The target was a DUF192 domain-containing protein from Brevibacillus.

Target sequence: MKIWNATKNRMIAQQAKCADTSVTRMLGLLGRSTLPEGQALIINPCKAVHTWFMRFSIDCLFVDQHGEIVHLMEELQPWRYTPFIKRAAYVIELPAHTIRNTQTEIGDRLEITS

Starting nanobody, numbered sequentially along the chain: QVQLVESGGGLVQAGGSLRLSCAASGFTEGIILMRWYRQAPGKEREWVAAIYVRSGSTYYADSVKGRFTISRDNAKNTVYLQMNSLKPEDTAVYYCNVLVREGEYDTDTYWGQGTQVTVSA

The two are predicted to dock like this:
């Protein structure tokens, strides 16, 4: 799957995977030493995440059912958790600095394609 | 009380121009961006244009790029859509939309009632 920022006309991720089962959502990025540039994990459904047991920081996008970014967090450190984001339908976990490098902002509209 | 009031819609011949406006009032939190959407009969509502309040940056759907210009009056919390070179395919109800910050972590959106634009061949 690819994630496109349709508002900014920028690629967010070229190789995204979806965690949409109880097991895959729980596993997340567990056991990894990094998340490579161009990769992403989509956690669906999801309104909050934590980075317990992670070994690297990530960027997070909180996205509503229409593909709008309703909250974002840059460089979420290991052993943290996010607030519960009321409007979020799913969360996208990205390599650190992806938000800054793509100029992604709250209110941007995302498109996910195969 | 939050209010969005659109105006400027109407009937115009193909190739003509219209200017829509949307006045926003009653917001207690800051507006993040102001947008225009449209919905043609039998179609889904689609995004048309956006302006980010802090940066002033503007963005457009491909179908209107080069023909439509979104702008904003900072003093009045009013957003405009200048529509040039109108086509029959632009016929739709046009909706104003604002995204506002709602507390520390949340946002909310508000919609106007819409204004009709009809472009005759």
């Amino acid at each position: 799957m690819k994630i496109w920022n349709a508002t900014k006309n920028r690629m967010i991720a070229q190789q995204a995977k979806c965690a949409d089962t109880s097991v895959t959502r729980m596993l997340g990025l567990l056991g990894r030493s990094t998340l490579p540039e161009g990769q992403a994990l989509i956690i669906n459904p999801c309104k909050a995440v934590h980075t317990w047991f992670m070994r690297f920081s990530i960027d997070c996008l909180f996205v509503d059912q229409h593909g709008e970014i309703v909250h974002l967090m840059e460089e979420l450190q290991p052993w943290r958790y996010t607030p519960f984001i009321k409007r979020a339908a799913y969360v996208i976990e990205l390599p650190a600095h992806t938000i800054r490098n793509t100029q992604t902002e709250i209110g941007d509209r995302l498109e996910i394609t195969s | 009380q939050v209010q969005l009031v659109e105006s400027g819609g109407g009937l115009v011949q193909a190739g003509g121009s219209l200017r829509l406006s949307c006045a926003a009032s009653g917001f207690t939190e800051g507006i993040i961006l102001m947008r225009w959407y449209r919905q043609a009969p039998g179609k889904e509502r689609e995004w048309v244009a956006a302006i980010y309040v802090r940066s002033g940056s503007t963005y457009y759907a491909d179908s209107v790029k080069g023909r439509f210009t979104i702008s904003r009056d900072n003093a009045k919390n009013t957003v405009y859509l200048q529509m040039n070179s109108l086509k029959p395919e632009d016929t739709a109800v046009y909706y104003c939309n604002v995204l506002v910050r709602e507390g520390e972590y949340d946002t909310d959106t508000y919609w106007g009632q819409g204004t009709q634009v009809t472009v005759s061949a």

All structures and binding effects described here were predicted by computation, and none was measured.

The first mutant carried aspartate in place of Thr107, a binder CDR3 residue that hydrogen-bonded to target Arg87. The predicted effect was strongly negative, and the starting design remained the reference. No reliable binding mode emerged, so a nearby arginine was apparently not enough to accommodate a negative charge.

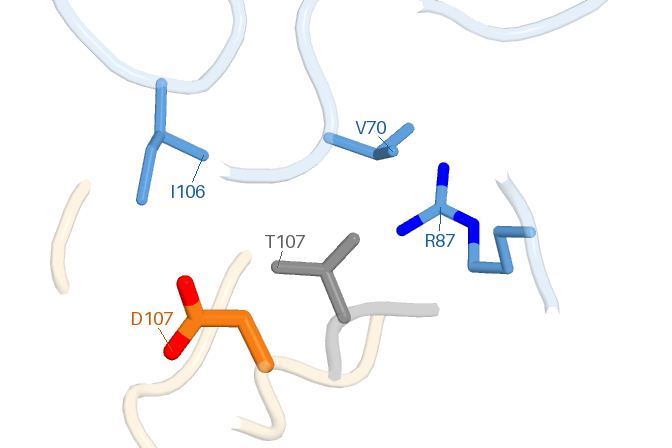
Aspartate in place of Thr107, with the old side chain gray, the new one orange, and target Val70, Arg87 and Ile106 blue. The close-ups each come from a single predicted structure, whose polar contacts are dashed; the description keeps to bonds found in a majority of the models.

Phenylalanine in place of Leu33, which lay against target Gly107 from CDR1, was combined with isoleucine in place of Thr107. This mutant greatly underperformed in silico and could not be placed with confidence. Added bulk at either position may have been responsible.

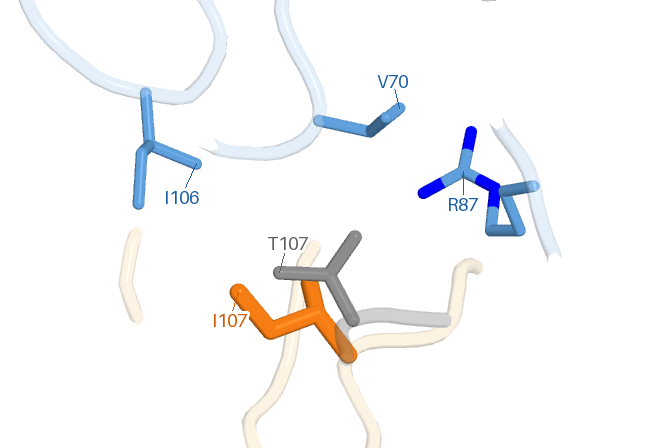
Isoleucine in place of Thr107, overlaid on the reference pose near target Val70, Arg87 and Ile106.

The next mutant had leucine in place of Tyr52 (CDR2) and tyrosine in place of Leu99 (CDR3). Tyr52 had contacted target Glu105 and hydrogen-bonded to target Asp108, while Leu99 rested on target Ile106. The pair was predicted to weaken binding severely. The pose was uncertain, leaving a lost hydrogen bond and crowding as possible causes.

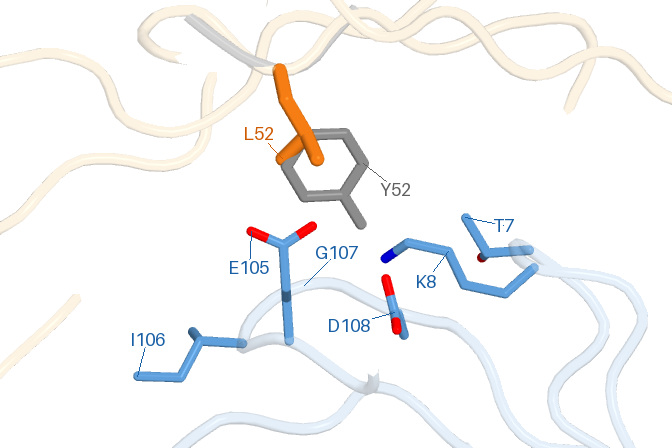
Leucine in place of Tyr52, overlaid on the reference pose near target Thr7, Glu105 and Asp108.

Valine in place of Leu33 shortened the side chain facing target Gly107. The mutant outperformed in silico and became the reference. Val33 only grazed that glycine, but binder Arg35 gained a hydrogen bond to its backbone, suggesting that the smaller residue made room for the arginine.

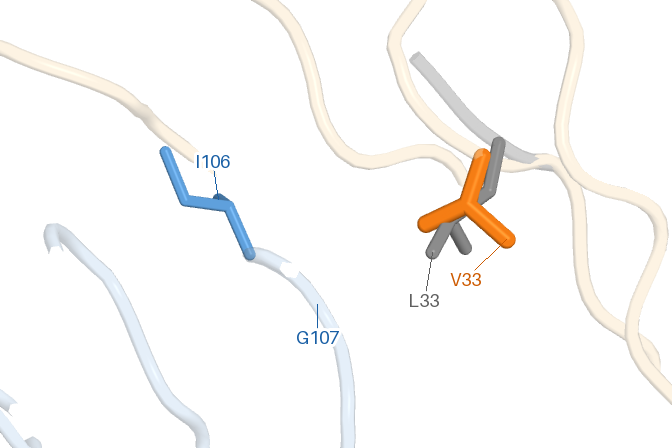
Valine in place of Leu33, beside target Ile106 and Gly107.

Arginine in place of Leu99, the neighbor of target Ile106, came with tyrosine in place of binder Asp108, which had brushed target Arg87. The predicted effect was large and negative. No dependable complex was obtained, perhaps because a charge had entered a hydrophobic contact, although the substitutions were not separated.

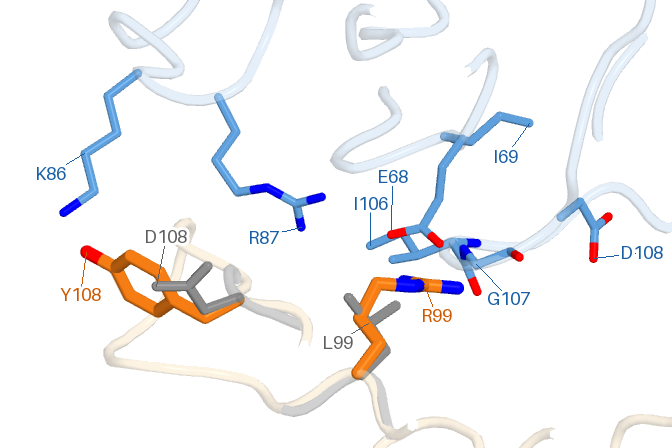
Arginine in place of Leu99 and tyrosine in place of Asp108, overlaid on the reference pose near target Glu68, Arg87 and Ile106.

Glycine in place of Tyr105 removed a CDR3 ring that lay on target Pro83. It was predicted to weaken binding. The glycine backbone hydrogen-bonded to target His71, which probably did not compensate for lost packing and greater loop flexibility.

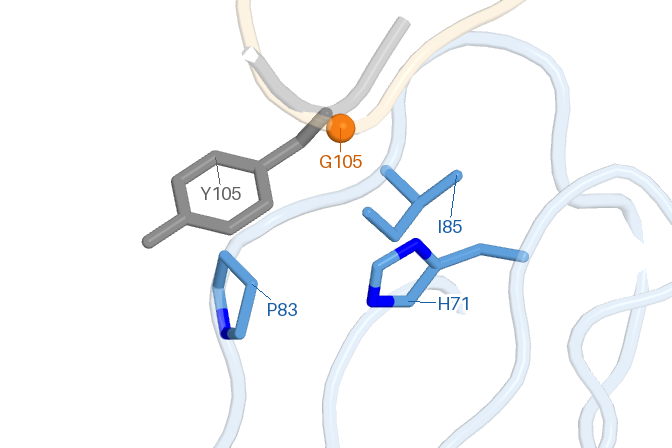
Glycine in place of Tyr105, beside target His71, Pro83 and Ile85.

Arginine in place of Thr109 altered a CDR3 residue in marginal contact with target Glu68 and Arg87. The mutant underperformed in silico. The binder adopted a different pose in which Arg109 found no lasting partner, possibly because a long cation was poorly suited beside Arg87.

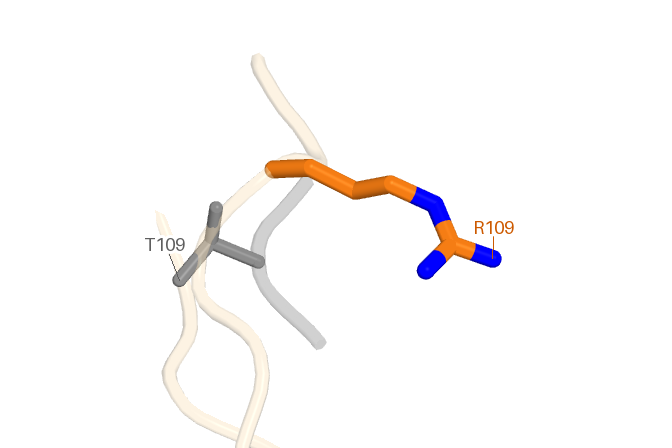
Arginine in place of Thr109, with the reference binder overlaid on the mutant's pose.

Tyrosine in place of Ile32 enlarged a CDR1 residue that scarcely reached target Ile106. The predicted effect was roughly neutral, and the reference was kept. The ring settled against Ile106 and binder Thr107 met target Val70, but these added contacts brought no evident benefit.

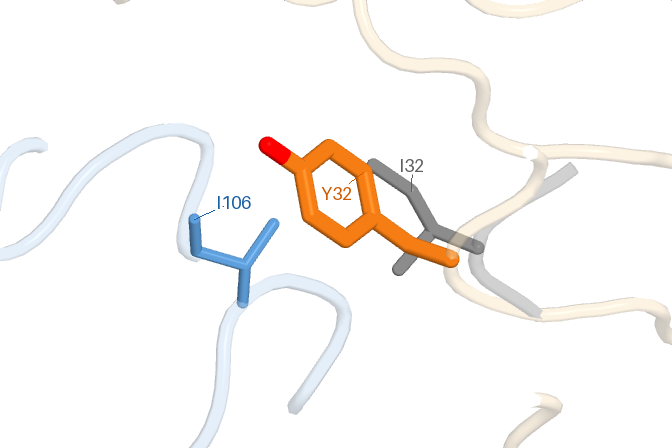
Tyrosine in place of Ile32, beside target Ile106.

Valine in place of Thr107 exchanged the hydroxyl that bonded to target Arg87 for a methyl group. The substitution was predicted to strengthen binding and joined Val33 in the reference. Val107 packed against target Val70 and Arg87, while binder Thr109 gained a hydrogen bond to that arginine. A nonpolar residue of threonine's size thus seemed to suit the site, with a neighbor supplying the polar contact.

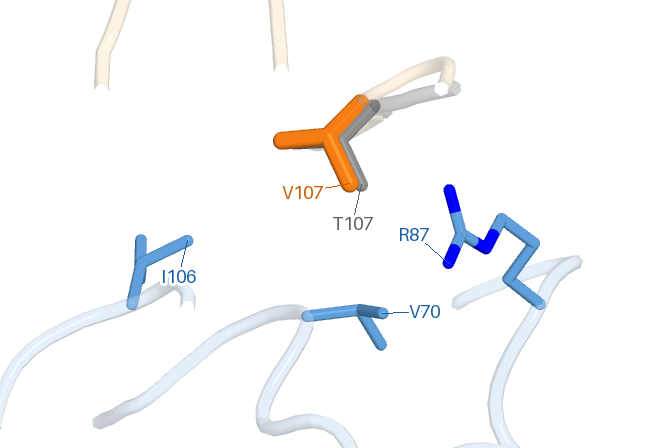
Valine in place of Thr107, beside target Val70, Arg87 and Ile106.

Tyrosine in place of Asp106 removed a CDR3 carboxylate that formed a salt bridge with target Lys86. The predicted effect was negative. The tyrosine hardly engaged the lysine, and losing the charge pair apparently outweighed new binder contacts with target Glu68, His71 and Arg87.

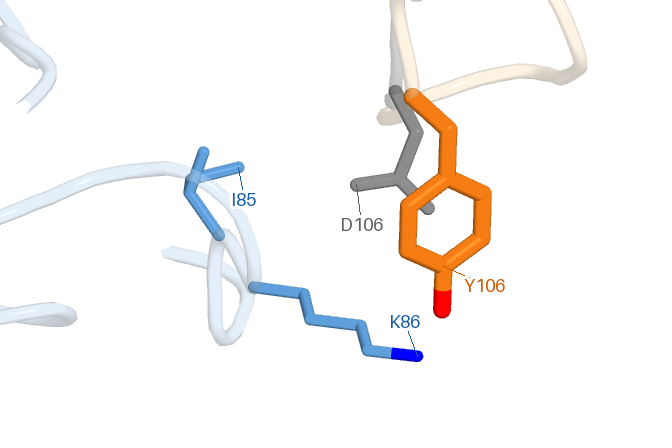
Tyrosine in place of Asp106, beside target Ile85 and Lys86.

Phenylalanine in place of Tyr59, a CDR2 residue lying on target Thr7 and Lys8, was paired with isoleucine in place of Val107, which contacted target Val70 and Arg87. The pair underperformed in silico. Phe59 kept the same partners, whereas Ile107 retained Val70 but lost Arg87, and binder Tyr105 gained packing with target His71 and Ile85. Isoleucine may have been too large, though the missing hydroxyl at position 59 could also have mattered.

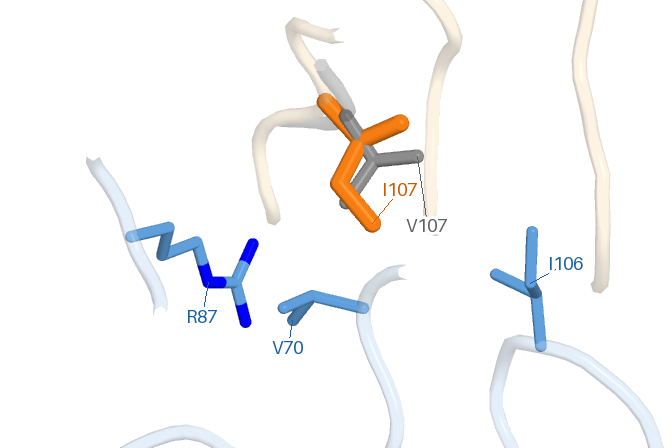
Isoleucine in place of Val107, beside target Val70, Arg87 and Ile106.

Glycine in place of Tyr105, the partner of target Pro83, was then tested in the reference containing Val107. The predicted effect was again negative. The backbone hydrogen bond to target His71 reappeared and binder framework residue Trp47 met target Thr7, but neither seemed to replace the side chain's packing.

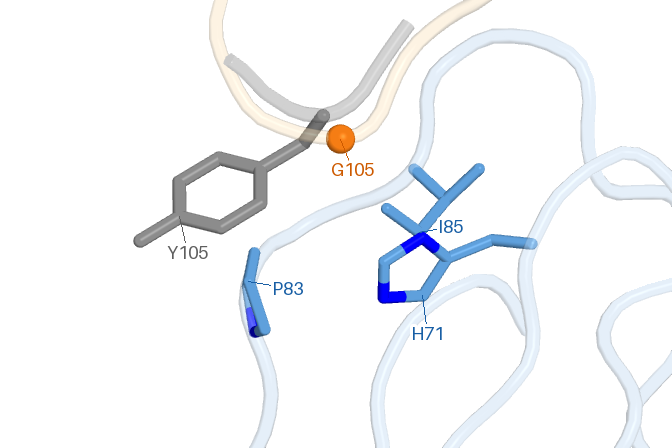
Glycine in place of Tyr105, with target His71, Pro83 and Ile85.

Arginine in place of Tyr52 accompanied threonine in place of Val107. On the target, the tyrosine had touched Thr7 and Glu105 and hydrogen-bonded to Asp108, while the valine lay against Val70 and Arg87. The combination was predicted to weaken binding. Arg52 formed a salt bridge with target Glu105 and bonded to the backbone of target Ile106; Thr107 regained its bond to Arg87 as binder Thr109 lost its own. Reversing the earlier gain at position 107 could explain the result, so the arginine's effect remained unclear.

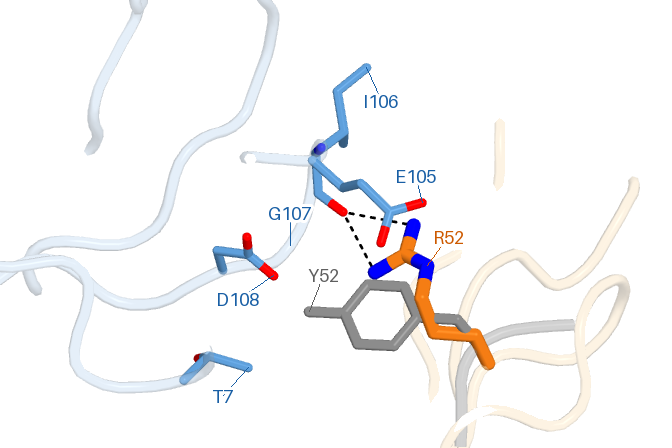
Arginine in place of Tyr52, beside target Thr7, Glu105, Ile106 and Asp108.

Glycine in place of Arg35 deleted a CDR1 side chain that formed a salt bridge with target Glu68 and bonded to the backbone of target Gly107. The mutant underperformed by a wide margin in silico. Gly35 made no persistent contact, implying that those polar interactions anchored the interface.

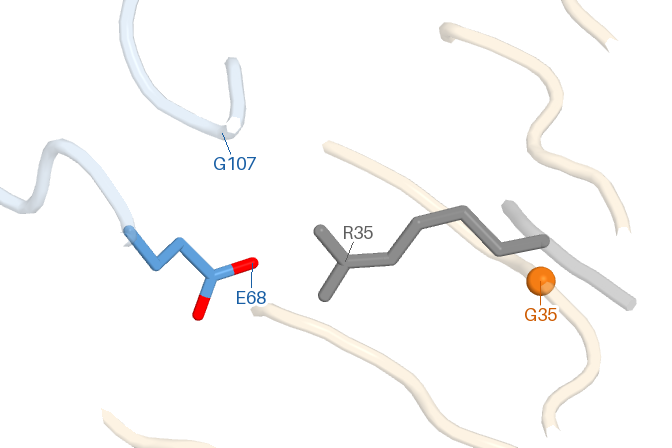
Glycine in place of Arg35, beside target Glu68 and Gly107.

Lysine in place of Val107 lengthened the residue facing target Val70 and Arg87. Its predicted effect was negative. On the target, the lysine hydrogen-bonded to His71 and the Val70 backbone and lay along Ile106. These contacts probably did not repay the loss of compact packing and the cost of confining a charge.

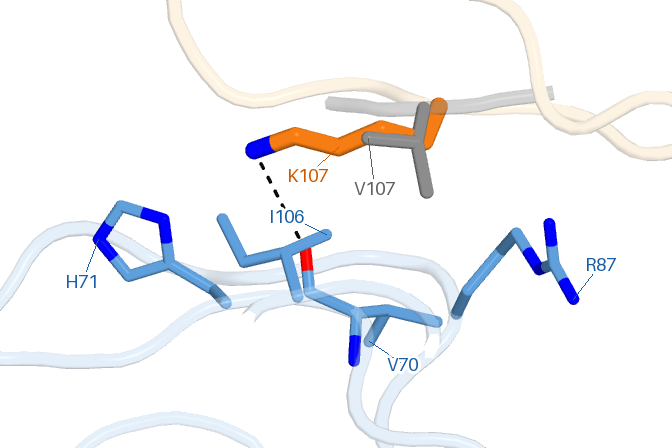
Lysine in place of Val107, beside target Val70, His71, Arg87 and Ile106.

Asparagine in place of Tyr59 and valine in place of Tyr105 replaced one ring lying on target Thr7 and Lys8 and another on target Pro83. The predicted effect was positive, and both substitutions entered the reference. Asn59 touched Thr7 and hydrogen-bonded to its backbone, and binder Ser55 gained a bond to target Glu105. Val105 made the backbone bond to target His71 seen with glycine, but also packed against target His71, Pro83 and Ile85. Valine may have allowed a close approach while preserving nonpolar contact, although neither substitution was tested alone.

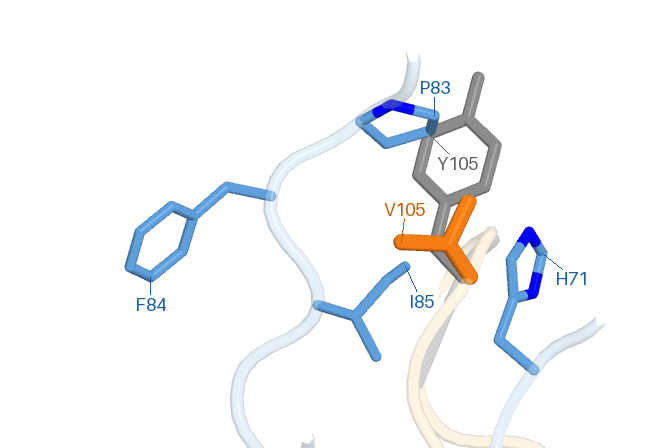
Valine in place of Tyr105, beside target His71, Pro83, Phe84 and Ile85.

Lysine in place of Leu99 changed the residue resting on target Ile106. It was predicted to weaken binding greatly. As with the mutants carrying tyrosine or arginine here, no trustworthy pose was found, consistent with a need for a moderately sized aliphatic side chain.

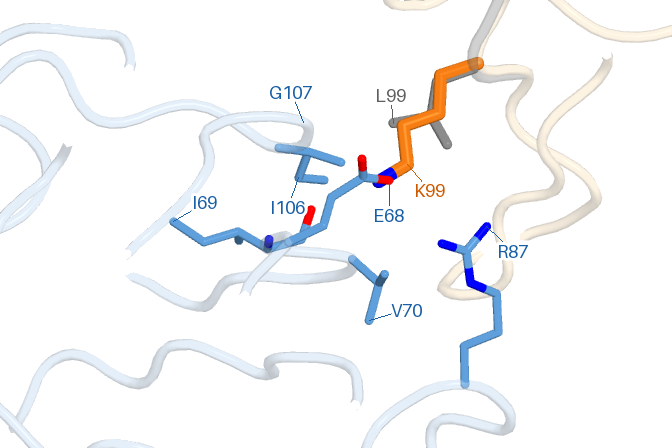
Lysine in place of Leu99, overlaid on the reference pose near target Glu68, Val70, Arg87 and Ile106.

Leucine in place of Arg101 altered a CDR3 residue that only skimmed target His71 and Ile106. Predicted binding was essentially unchanged, and the substitution was not retained. Leu101 had no stable partner, suggesting a peripheral position. Elsewhere, binder Asn59 gained a hydrogen bond to target Lys8, and binder Val105 lost its backbone bond to His71.

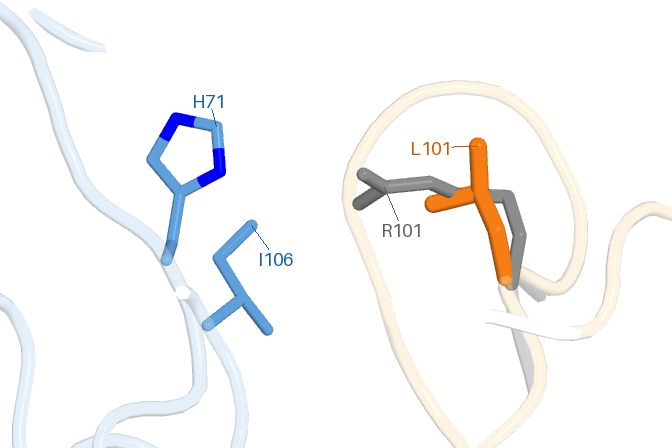
Leucine in place of Arg101, beside target His71 and Ile106.

The best design overall carried valine in place of Leu33, Tyr105 and Thr107, and asparagine in place of Tyr59. It far outperformed the starting nanobody in silico, and its interface was predicted with confidence.

Final sequence: QVQLVESGGGLVQAGGSLRLSCAASGFTEGIIVMRWYRQAPGKEREWVAAIYVRSGSTNYADSVKGRFTISRDNAKNTVYLQMNSLKPEDTAVYYCNVLVREGEVDVDTYWGQGTQVTVSA

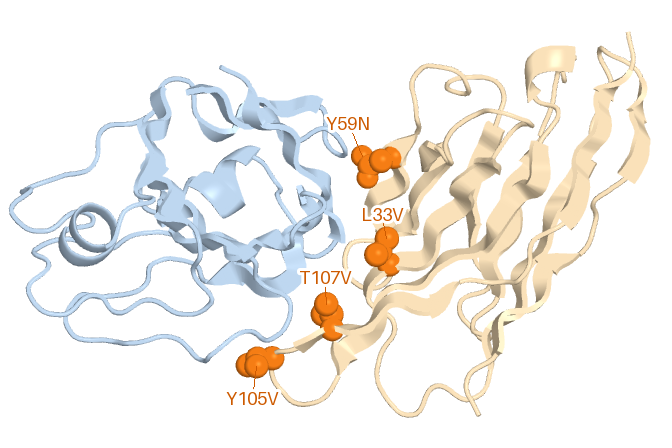
The final complex, with the target pale blue, the binder pale orange and the side chains that differ from the start as orange spheres.

Taken together, the predictions favored a binder anchored by Arg35, paired with target Glu68 and the Gly107 backbone, and by aliphatic Leu99 against target Ile106. They also favored an acidic residue at binder position 106 beside target Lys86, and compact valines at binder position 33, near Arg35, and position 107, against target Val70 and Arg87. Binder Val105, on the target's His71, Pro83 and Ile85, was favored jointly with Asn59 at the backbone of target Thr7. Hydroxyl-bearing binder residues Tyr52, Ser55 and Thr109 supplied hydrogen bonds to target Asp108, Glu105 and Arg87, respectively.

The predictions disfavored charge at binder positions 99 and 107, glycine at 35 and 105, tyrosine at 106 and arginine at 109. Extra bulk at 33, 99 or 107 and replacement of Tyr52 also looked unfavorable, although that evidence came largely from paired substitutions.